Predicted Effects of Substitutions in a Minibinder for a GyrI-like Domain Protein

The target is a GyrI-like domain-containing protein from Actinomycetes.

Target sequence: MSDAGAMTRPELTTITAVDTAVVRGVVPTSDLPSFFDRSFAALGAQMAHLGVTPTGPAFAYYSSAPGTVTHLEVGFPVDGRVEGGEQGGDVVASRLPGGRVATAVHQGGYEGLGQSWLRLLEWVAQQGLSPAPGYWEVYLTEPTPGGDPATHRTALYLHLPG

Starting minibinder sequence: NSSSAYEKLYEEVKEILYEAIKRGDLIEGVREVRELFEEYDPDGPYGMIIFFSAFFEVEDELR

Structure prediction before any mutation:
Amino acid sequence: MSDAGAMTRPELTTITAVDTAVVRGVVPTSDLPSFFDRSFAALGAQMAHLGVTPTGPAFAYYSSAPGTVTHLEVGFPVDGRVEGGEQGGDVVASRLPGGRVATAVHQGGYEGLGQSWLRLLEWVAQQGLSPAPGYWEVYLTEPTPGGDPATHRTALYLHLPG
Amino acid sequence: NSSSAYEKLYEEVKEILYEAIKRGDLIEGVREVRELFEEYDPDGPYGMIIFFSAFFEVEDELR
């Protein structure tokens, strides 16, 4: 099965850092589905409490970690910094990095996502570049119950050395 | 079970990337992992989590 048509042509570009409201995790990778569920529940409740509105789609940012432990931030871009700490609960202010990235859009469900990432990485290596720490996925389509996964779009961002 | 399968796949990816980075051929290393993932077909985003975790661990080991 080929997923070559499931990803747009990769691009190199420079982006501006973006303020975010996130839940941070350092979790066993096997626990990621549970972490995502808890995080989006917390974000929904706590951003409303803080008076903060998303300015774009949800994302997951992965900083990197050796072994089976995953360091990530799950959240939304926002305009301005959220109030962190006790009053914000688990939701804290963070940023998606600016600078040089490789990017592409994956069309389809989760089954092809890993292959799209690997095609992007291969393309980056073909440009003579190596990944820097930091990569993230932006979930361009909001999942719906009973929705067709083939219609999902996920933007992929790979941080590159500056 | 799925945790054990994840760990086995992680170690296989590490081994591929270690040899590829050591010989200076990241392109081939990425292709080998892609072939491995076609066989094992890890769920959703887990393939890339495995890849990047292994990649940066191997880079740290080879510094």

All structures here, and every gain, loss or neutral effect, are computational estimates, not laboratory measurements.

The first mutant was R31A/E38W/F51Y. R31 and E38 sit on the binder's second helix and F51 on its third. In the starting design, R31 packed on the target's E122 and formed a salt bridge with it, E38 only grazed the target's Q115, and F51 packed on the target's L118 and L121. The mutant ranked far worse than the starting design, which remained the incumbent. No dependable placement was predicted for the mutant, so its new contacts cannot be described. Losing the charge pair with E122 and putting a polar hydroxyl near two leucines may both have hurt, but the three substitutions cannot be separated.

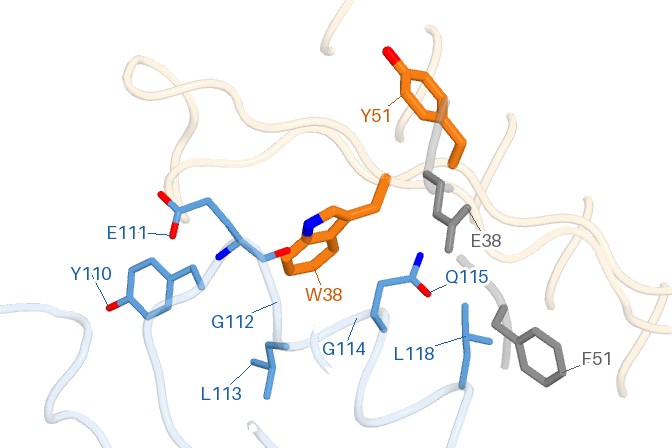
E38W and F51Y, with the old side chains in gray, the new ones in orange and target residues including Q115 and L118 in blue, the mutant laid onto the earlier design's pose. In every panel, a dashed line is a polar contact in that particular model; the discussion ignores those that don't recur across predictions.

Next came Y6H/Y46H/E59K. Y6, on the binder's first helix, had no steady contact; Y46, on the third, packed on the target's T29 and L32; E59, near the end of that helix, only brushed the target's S130. The mutant scored about level with the incumbent and was not carried forward. H6 now packed on the target's T29 and T68, while H46 kept T29, gained a hydrogen bond to its backbone and gave up L32. K59 stayed marginal. A polar contact gained for a greasy one lost at position 46 may roughly balance.

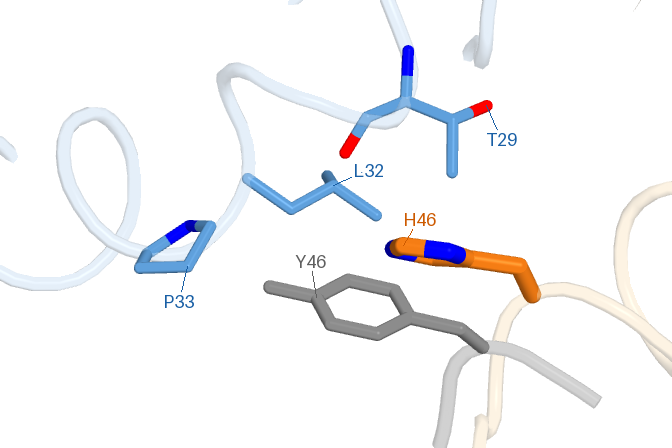
Y46H beside the target's T29, L32 and P33.

The third mutant, Y10H/I27N, changed one residue on each of the first two helices. Y10 packed on the target's G67, and I27 packed on the target's A125 and Q126. Predicted affinity neither rose nor fell noticeably, and the incumbent stayed. H10 lost its steady contact, while N27 still lay against A125 and Q126. Position 27 faces both a small nonpolar residue and a polar one, which may be why a polar side chain was tolerated there.

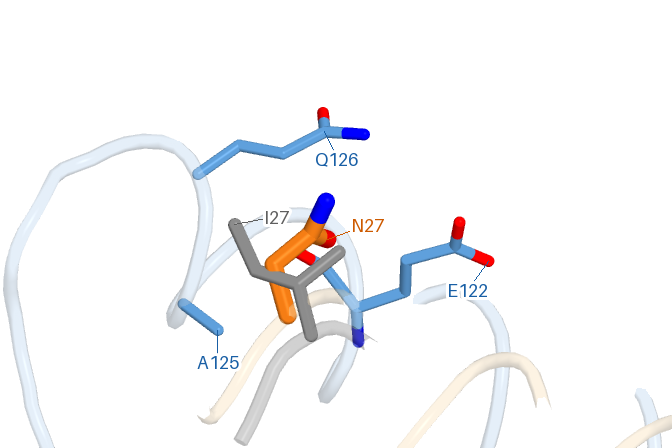
I27N beside the target's E122, A125 and Q126.

G44S/I49K followed, both on the binder's third helix. G44 lightly touched the target's Y110 and G114; I49 packed on the target's T29, L32 and Y62. This mutant ranked better than the incumbent by a plain margin, and both substitutions were carried forward. K49 left the T29, L32 and Y62 contacts, packed on the target's T70 and made hydrogen bonds to the backbone of the target's G67 and V69. S44 still had only a light touch, on G114. The likeliest contributor is the lysine, whose long, charged side chain suits exposed backbone polar groups, though the pair was tested together.

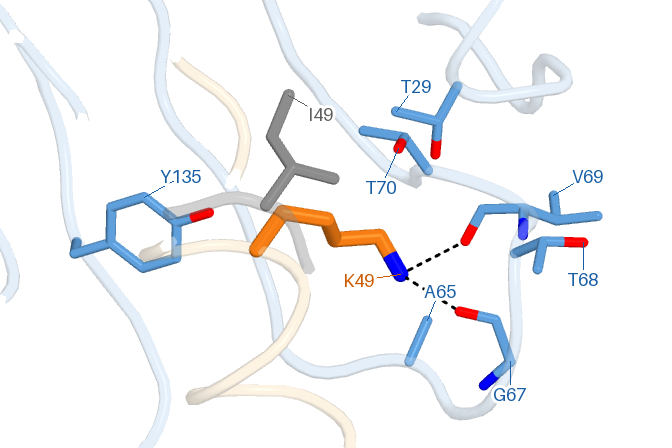
I49K beside target residues including G67, V69 and T70.

On this new incumbent, the R34V/F37T/F55I mutant altered two second-helix residues and one on the third. R34 packed on the target's L118 and R119 and held a salt bridge to E122; F37 packed on L118; F55 packed on the target's P131. Predicted affinity fell sharply, and the substitutions were dropped. Again no trustworthy placement emerged. Two aromatic rings and a charged group were lost at once, so a weakened interface is a reasonable inference, but no single change can be blamed.

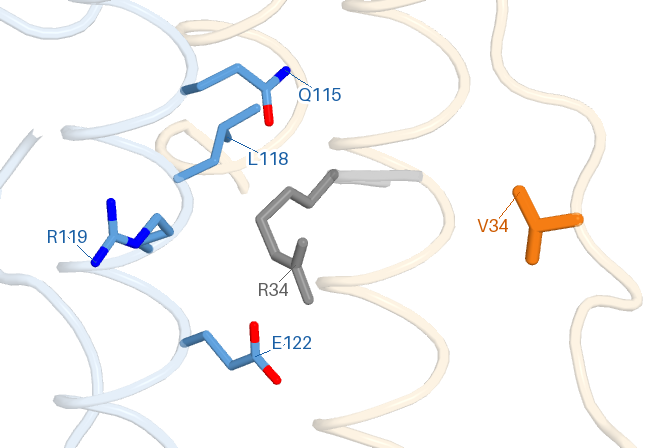
R34V near the target's L118, R119 and E122, the mutant laid onto the earlier design's pose.

P45Q/G47I/M48A then changed three neighbors near the start of the third helix. P45 grazed the target's Y110, G47 grazed L118, and M48 packed on the target's W117, L121 and Y135. The mutant scored far above the incumbent and replaced it, with all three substitutions kept. Q45 packed on the target's T29 and hydrogen-bonded to its backbone, I47 packed on G114 and L118, and A48 still reached W117 and Y135. Elsewhere, S44 gained a hydrogen bond to the backbone of the target's E111. Added nonpolar surface at position 47 and a new polar contact at 45 plausibly helped, but their shares are unknown.

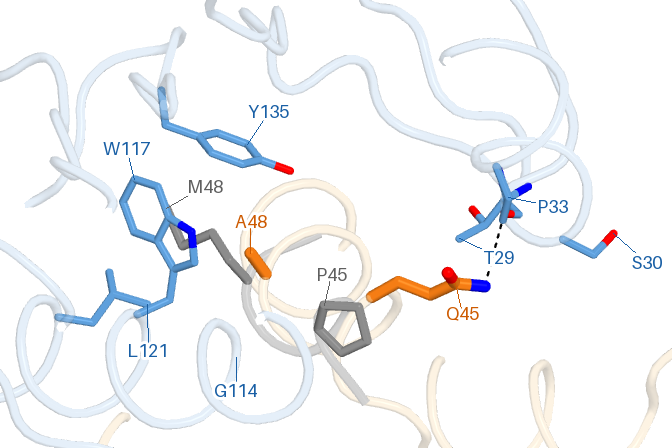
P45Q and M48A beside target residues including T29, W117 and Y135.

L26Y/A48H tested larger side chains. L26, on the second helix, packed on the target's A125 and S130; A48 packed on W117 and Y135. The result ranked far worse, leaving the incumbent in place. This was not for want of contacts: Y26 added the target's P131, and H48 touched L113, G114, W117 and Y135 and hydrogen-bonded to the target's E137. S44, however, lost its hydrogen bonds to the backbone of E111 and G114. The added bulk may have disturbed that neighboring region, though which substitution did so is unresolved.

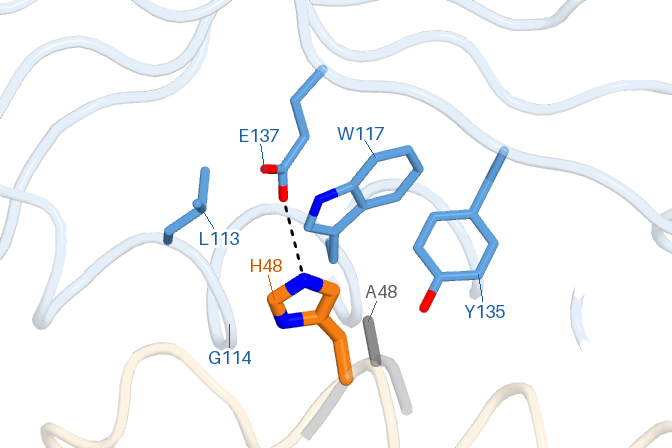
A48H beside the target's L113, G114, W117, Y135 and E137.

L26Y returned alongside F52R. L26 had the contacts just described, and F52, on the third helix, packed on the target's W117, L121, P131, Y135 and L158. Once more predicted affinity dropped by a large margin, and neither change was kept. Y26 held only A125. R52 formed hydrogen bonds to the target's S64 and to the backbone of A132, but no longer packed on W117 or L158. New polar bonds probably did not repay the cost of placing a charge in a largely nonpolar, aromatic setting, although L26Y may have contributed.

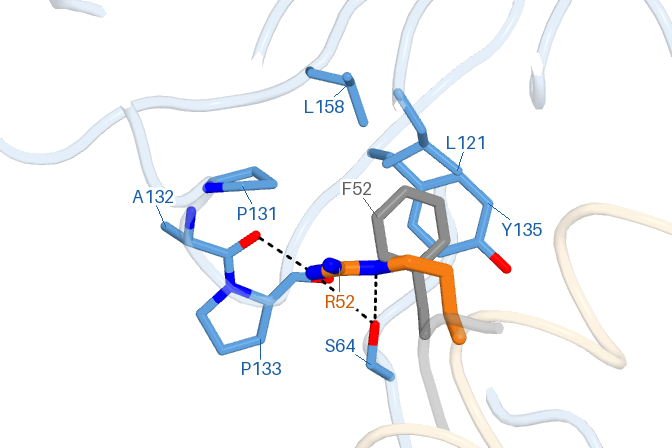
F52R beside target residues including S64, L121, Y135 and L158.

In F52N/F56L, both substitutions fell on the third helix. F52 had the same five contacts, while F56 packed on the target's S64, P131, A132 and P133. This mutant scored far below the incumbent, which stood. N52 hydrogen-bonded to S64 but packed only on Y135; L56 kept A132 and P133 and lost the other two. The small, polar asparagine likely filled the space of the phenylalanine poorly, with the loss at position 56 a possible addition.

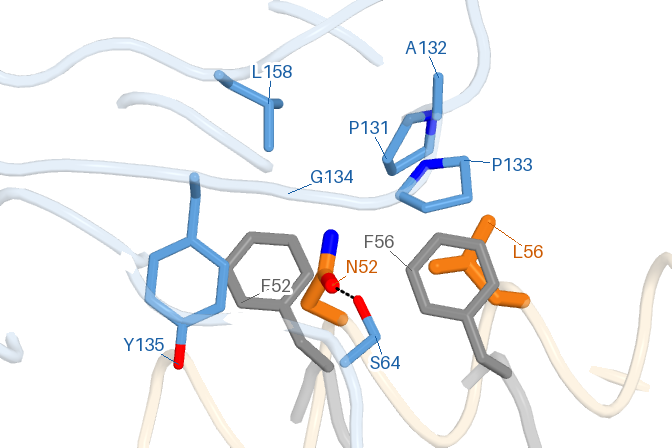
F52N and F56L beside target residues including S64, P133, Y135 and L158.

I27L/R34A revisited two second-helix positions. I27 packed on the target's A125 and Q126, and R34 packed on L118 while pairing its charge with E122. The outcome was a plain improvement: the mutant ranked better and became the incumbent with both substitutions. L27 kept the same two neighbors, whereas A34 merely skimmed L118 and the salt bridge at that position was gone. The contacts do not explain the gain; they show only that the R34 salt bridge was dispensable in this combination.

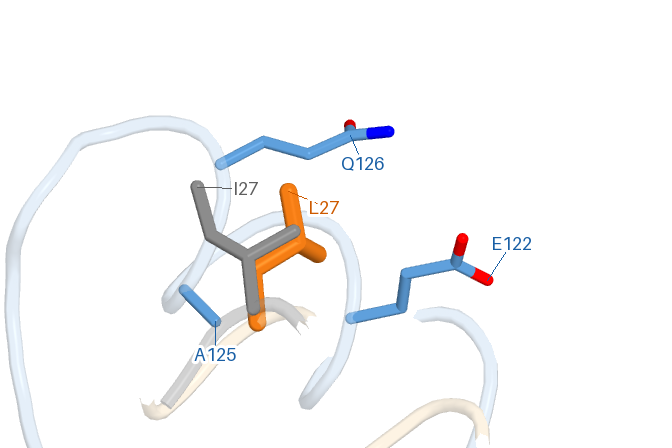
I27L beside the target's E122, A125 and Q126.

The L26R/F37E/A48T mutant placed charge at two second-helix positions and a polar group on the third. L26 packed on A125 and S130, F37 on L118, and A48 on W117 and Y135. Predicted affinity fell steeply, so the incumbent was retained. R26 hydrogen-bonded to the target's S130 but lost A125; E37 and T48 kept their former neighbors. S44 again lost its backbone hydrogen bonds to E111 and G114. Charged groups against nonpolar A125 and L118 are a likely liability, but the three effects are entangled.

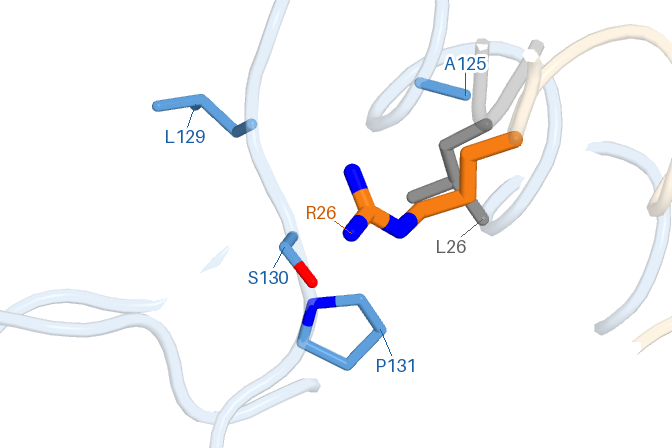
L26R beside the target's A125, L129, S130 and P131.

L27F/F51M/F56V exchanged nonpolar side chains for other nonpolar ones. L27 packed on A125 and Q126, F51 on L121, and F56 on S64, P131, A132 and P133. The mutant ranked about even with the incumbent and was not adopted. F27 added E122, and M51 reached W117 and L118 as well as L121. V56 was left with P66 and P133, and R31 lost its salt bridge to E122. Wider contact at 27 and 51 may have offset those losses.

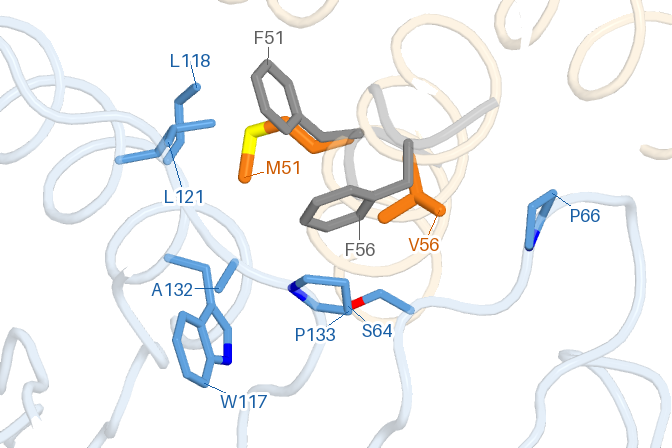
F51M and F56V beside target residues including W117, L121, A132 and P133.

With Y10V/F37L/F52K, all three helices changed. Y10 hydrogen-bonded to the backbone of the target's G67, F37 packed on L118, and F52 covered W117, L121, P131, Y135 and L158. The mutant scored far lower, and the incumbent was unchanged. The prediction gave no reliable placement for it. A charged lysine replacing F52 among those mostly nonpolar neighbors is a plausible cause, but valine at 10 also removed a hydrogen-bonding group.

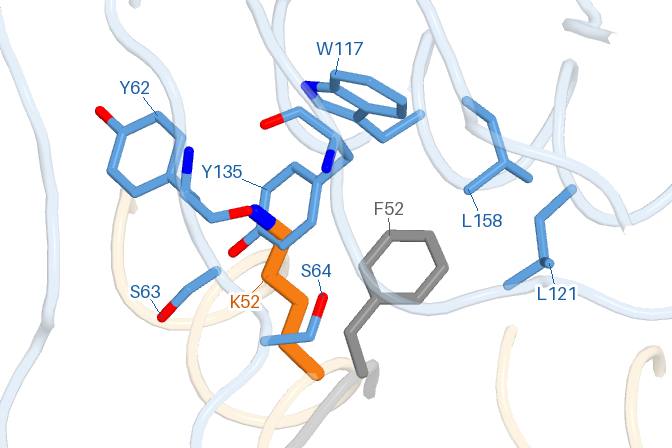
F52K near target residues including W117, L121, Y135 and L158, the mutant laid onto the earlier design's pose.

S3Q/F55Y paired a first-helix residue that had no steady target contact with F55, which packed on the target's P131. Scores barely moved, and the incumbent held its place. Q3 remained without a steady contact, and Y55 still packed on P131. Tyrosine keeps the aromatic ring, which may be why the exchange was tolerated.

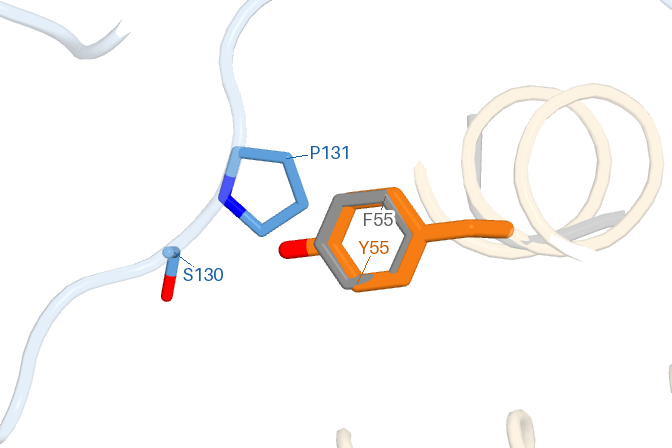
F55Y beside the target's S130 and P131.

L26V/F55E trimmed one nonpolar side chain and made another acidic. L26 packed on A125 and S130, and F55 on P131. The mutant ranked far worse and was set aside. V26 only skimmed A125, and E55 only skimmed P131. Nearby, F56 shifted from P131, A132 and P133 toward A65 and P66. Lost nonpolar contact at both positions is the probable reason, with the blame undivided.

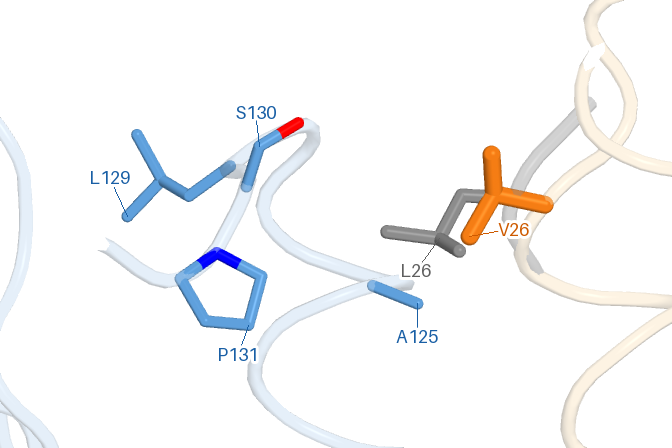
L26V beside the target's A125, L129, S130 and P131.

In A34S/F37I/F52R, A34 had only a faint touch on L118, F37 packed on L118, and F52 held its usual five contacts. Predicted affinity again fell far below the incumbent's, and nothing was carried forward. No dependable placement was predicted. Arginine at 52 is a reasonable suspect because it swaps an aromatic ring for a charge, but isoleucine at 37 also removed one.

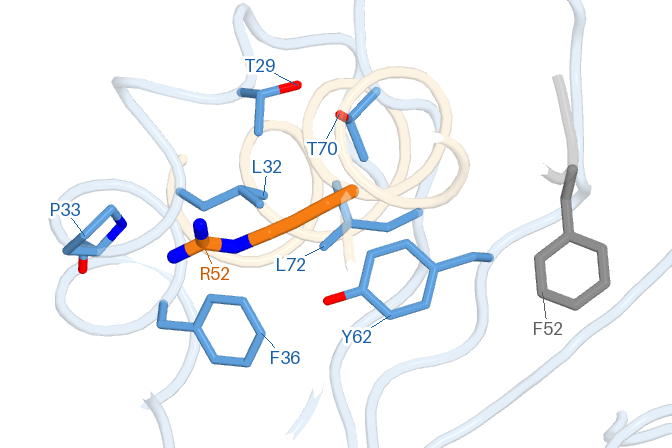
F52R near target residues including T29, L32, Y62 and T70, the mutant laid onto the earlier design's pose.

A34E/F37Y/E59L changed two residues facing L118 and one at the edge: A34 skimmed L118, F37 packed on it, and E59 grazed S130. The mutant came out level with the incumbent, which stayed. E34 packed on L118 but brought a negative charge close to the target's E122. Y37 kept L118, and L59 had no steady contact. Retaining an aromatic ring at 37 may have helped offset the unfavorable charge at 34.

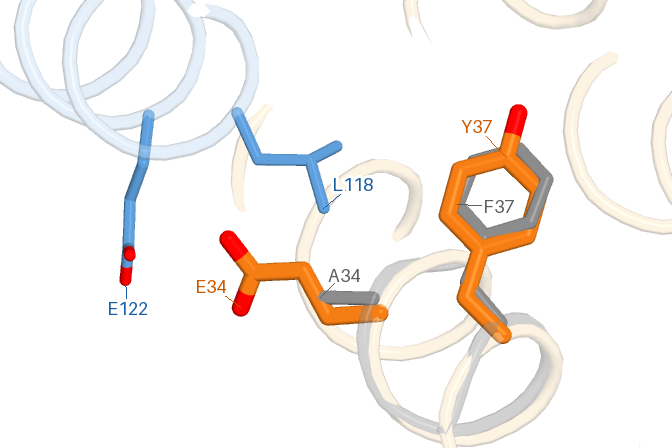
A34E and F37Y beside the target's L118 and E122.

Finally, S3Q/E28A altered a first-helix and a second-helix residue, neither with a steady target contact. The mutant was predicted to bind about as well as the incumbent and did not replace it. Q3 and A28 also lacked steady contacts. Y10 lost its hydrogen bond to the backbone of G67, and E57 lost its packing on P66. The small net effect fits two positions away from the main contacts.

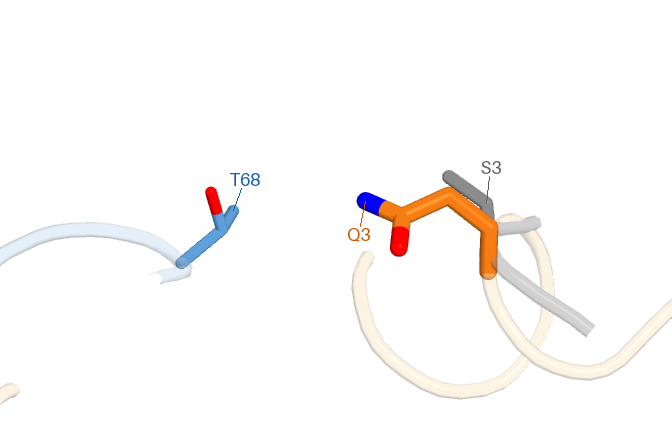
S3Q near the target's T68.

The best design overall was therefore the one carrying G44S, P45Q, G47I, M48A and I49K on the third helix and I27L and R34A on the second. It ranked far better than the starting design.

Final minibinder sequence: NSSSAYEKLYEEVKEILYEAIKRGDLLEGVREVAELFEEYDPDSQYIAKIFFSAFFEVEDELR

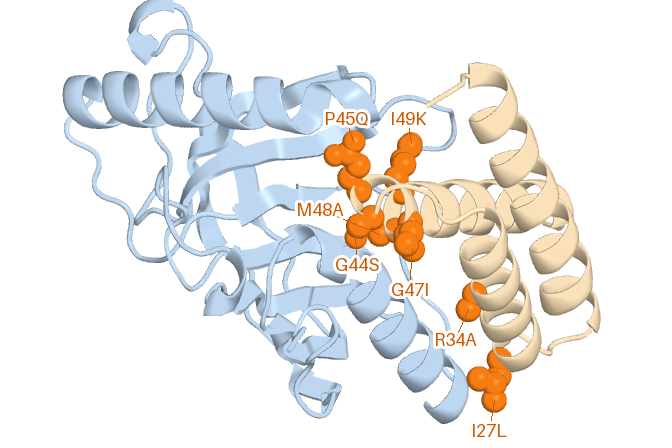
The whole final complex, with the target in pale blue, the binder in pale orange, and the side chains that differ from the start as orange spheres.

The predictions favor a binder whose third helix carries most of the interface. At its center, position 52 wants phenylalanine, set among the target's W117, L121, P131, Y135 and L158. Every mutant with arginine, lysine or asparagine there fell far behind, even when new hydrogen bonds formed, though each had companion substitutions. Position 55 appears to want an aromatic ring against P131: tyrosine was tolerated, while the mutants with isoleucine or glutamate did badly in company. Position 56 is less certain, since valine was tolerated in one combination and leucine appeared in a poor one.

Near the start of that helix, the favored set is serine at 44, glutamine at 45, isoleucine at 47, alanine at 48 and lysine at 49. Polar side chains at 44, 45 and 49 can meet the target's exposed backbone, while isoleucine at 47 covers G114 and L118. Small alanine suits position 48 beside W117 and Y135; histidine and threonine there occurred only in mutants that ranked far worse.

On the second helix, leucine at 26 is the safest choice against A125 and S130, as tyrosine, arginine and valine all appeared in poor combinations. Position 37 is best kept aromatic beside L118. Position 27 is forgiving, and position 34 needs no salt bridge to E122. The main things to avoid are charged or small polar replacements for F52, and judging a substitution by the number of contacts it adds.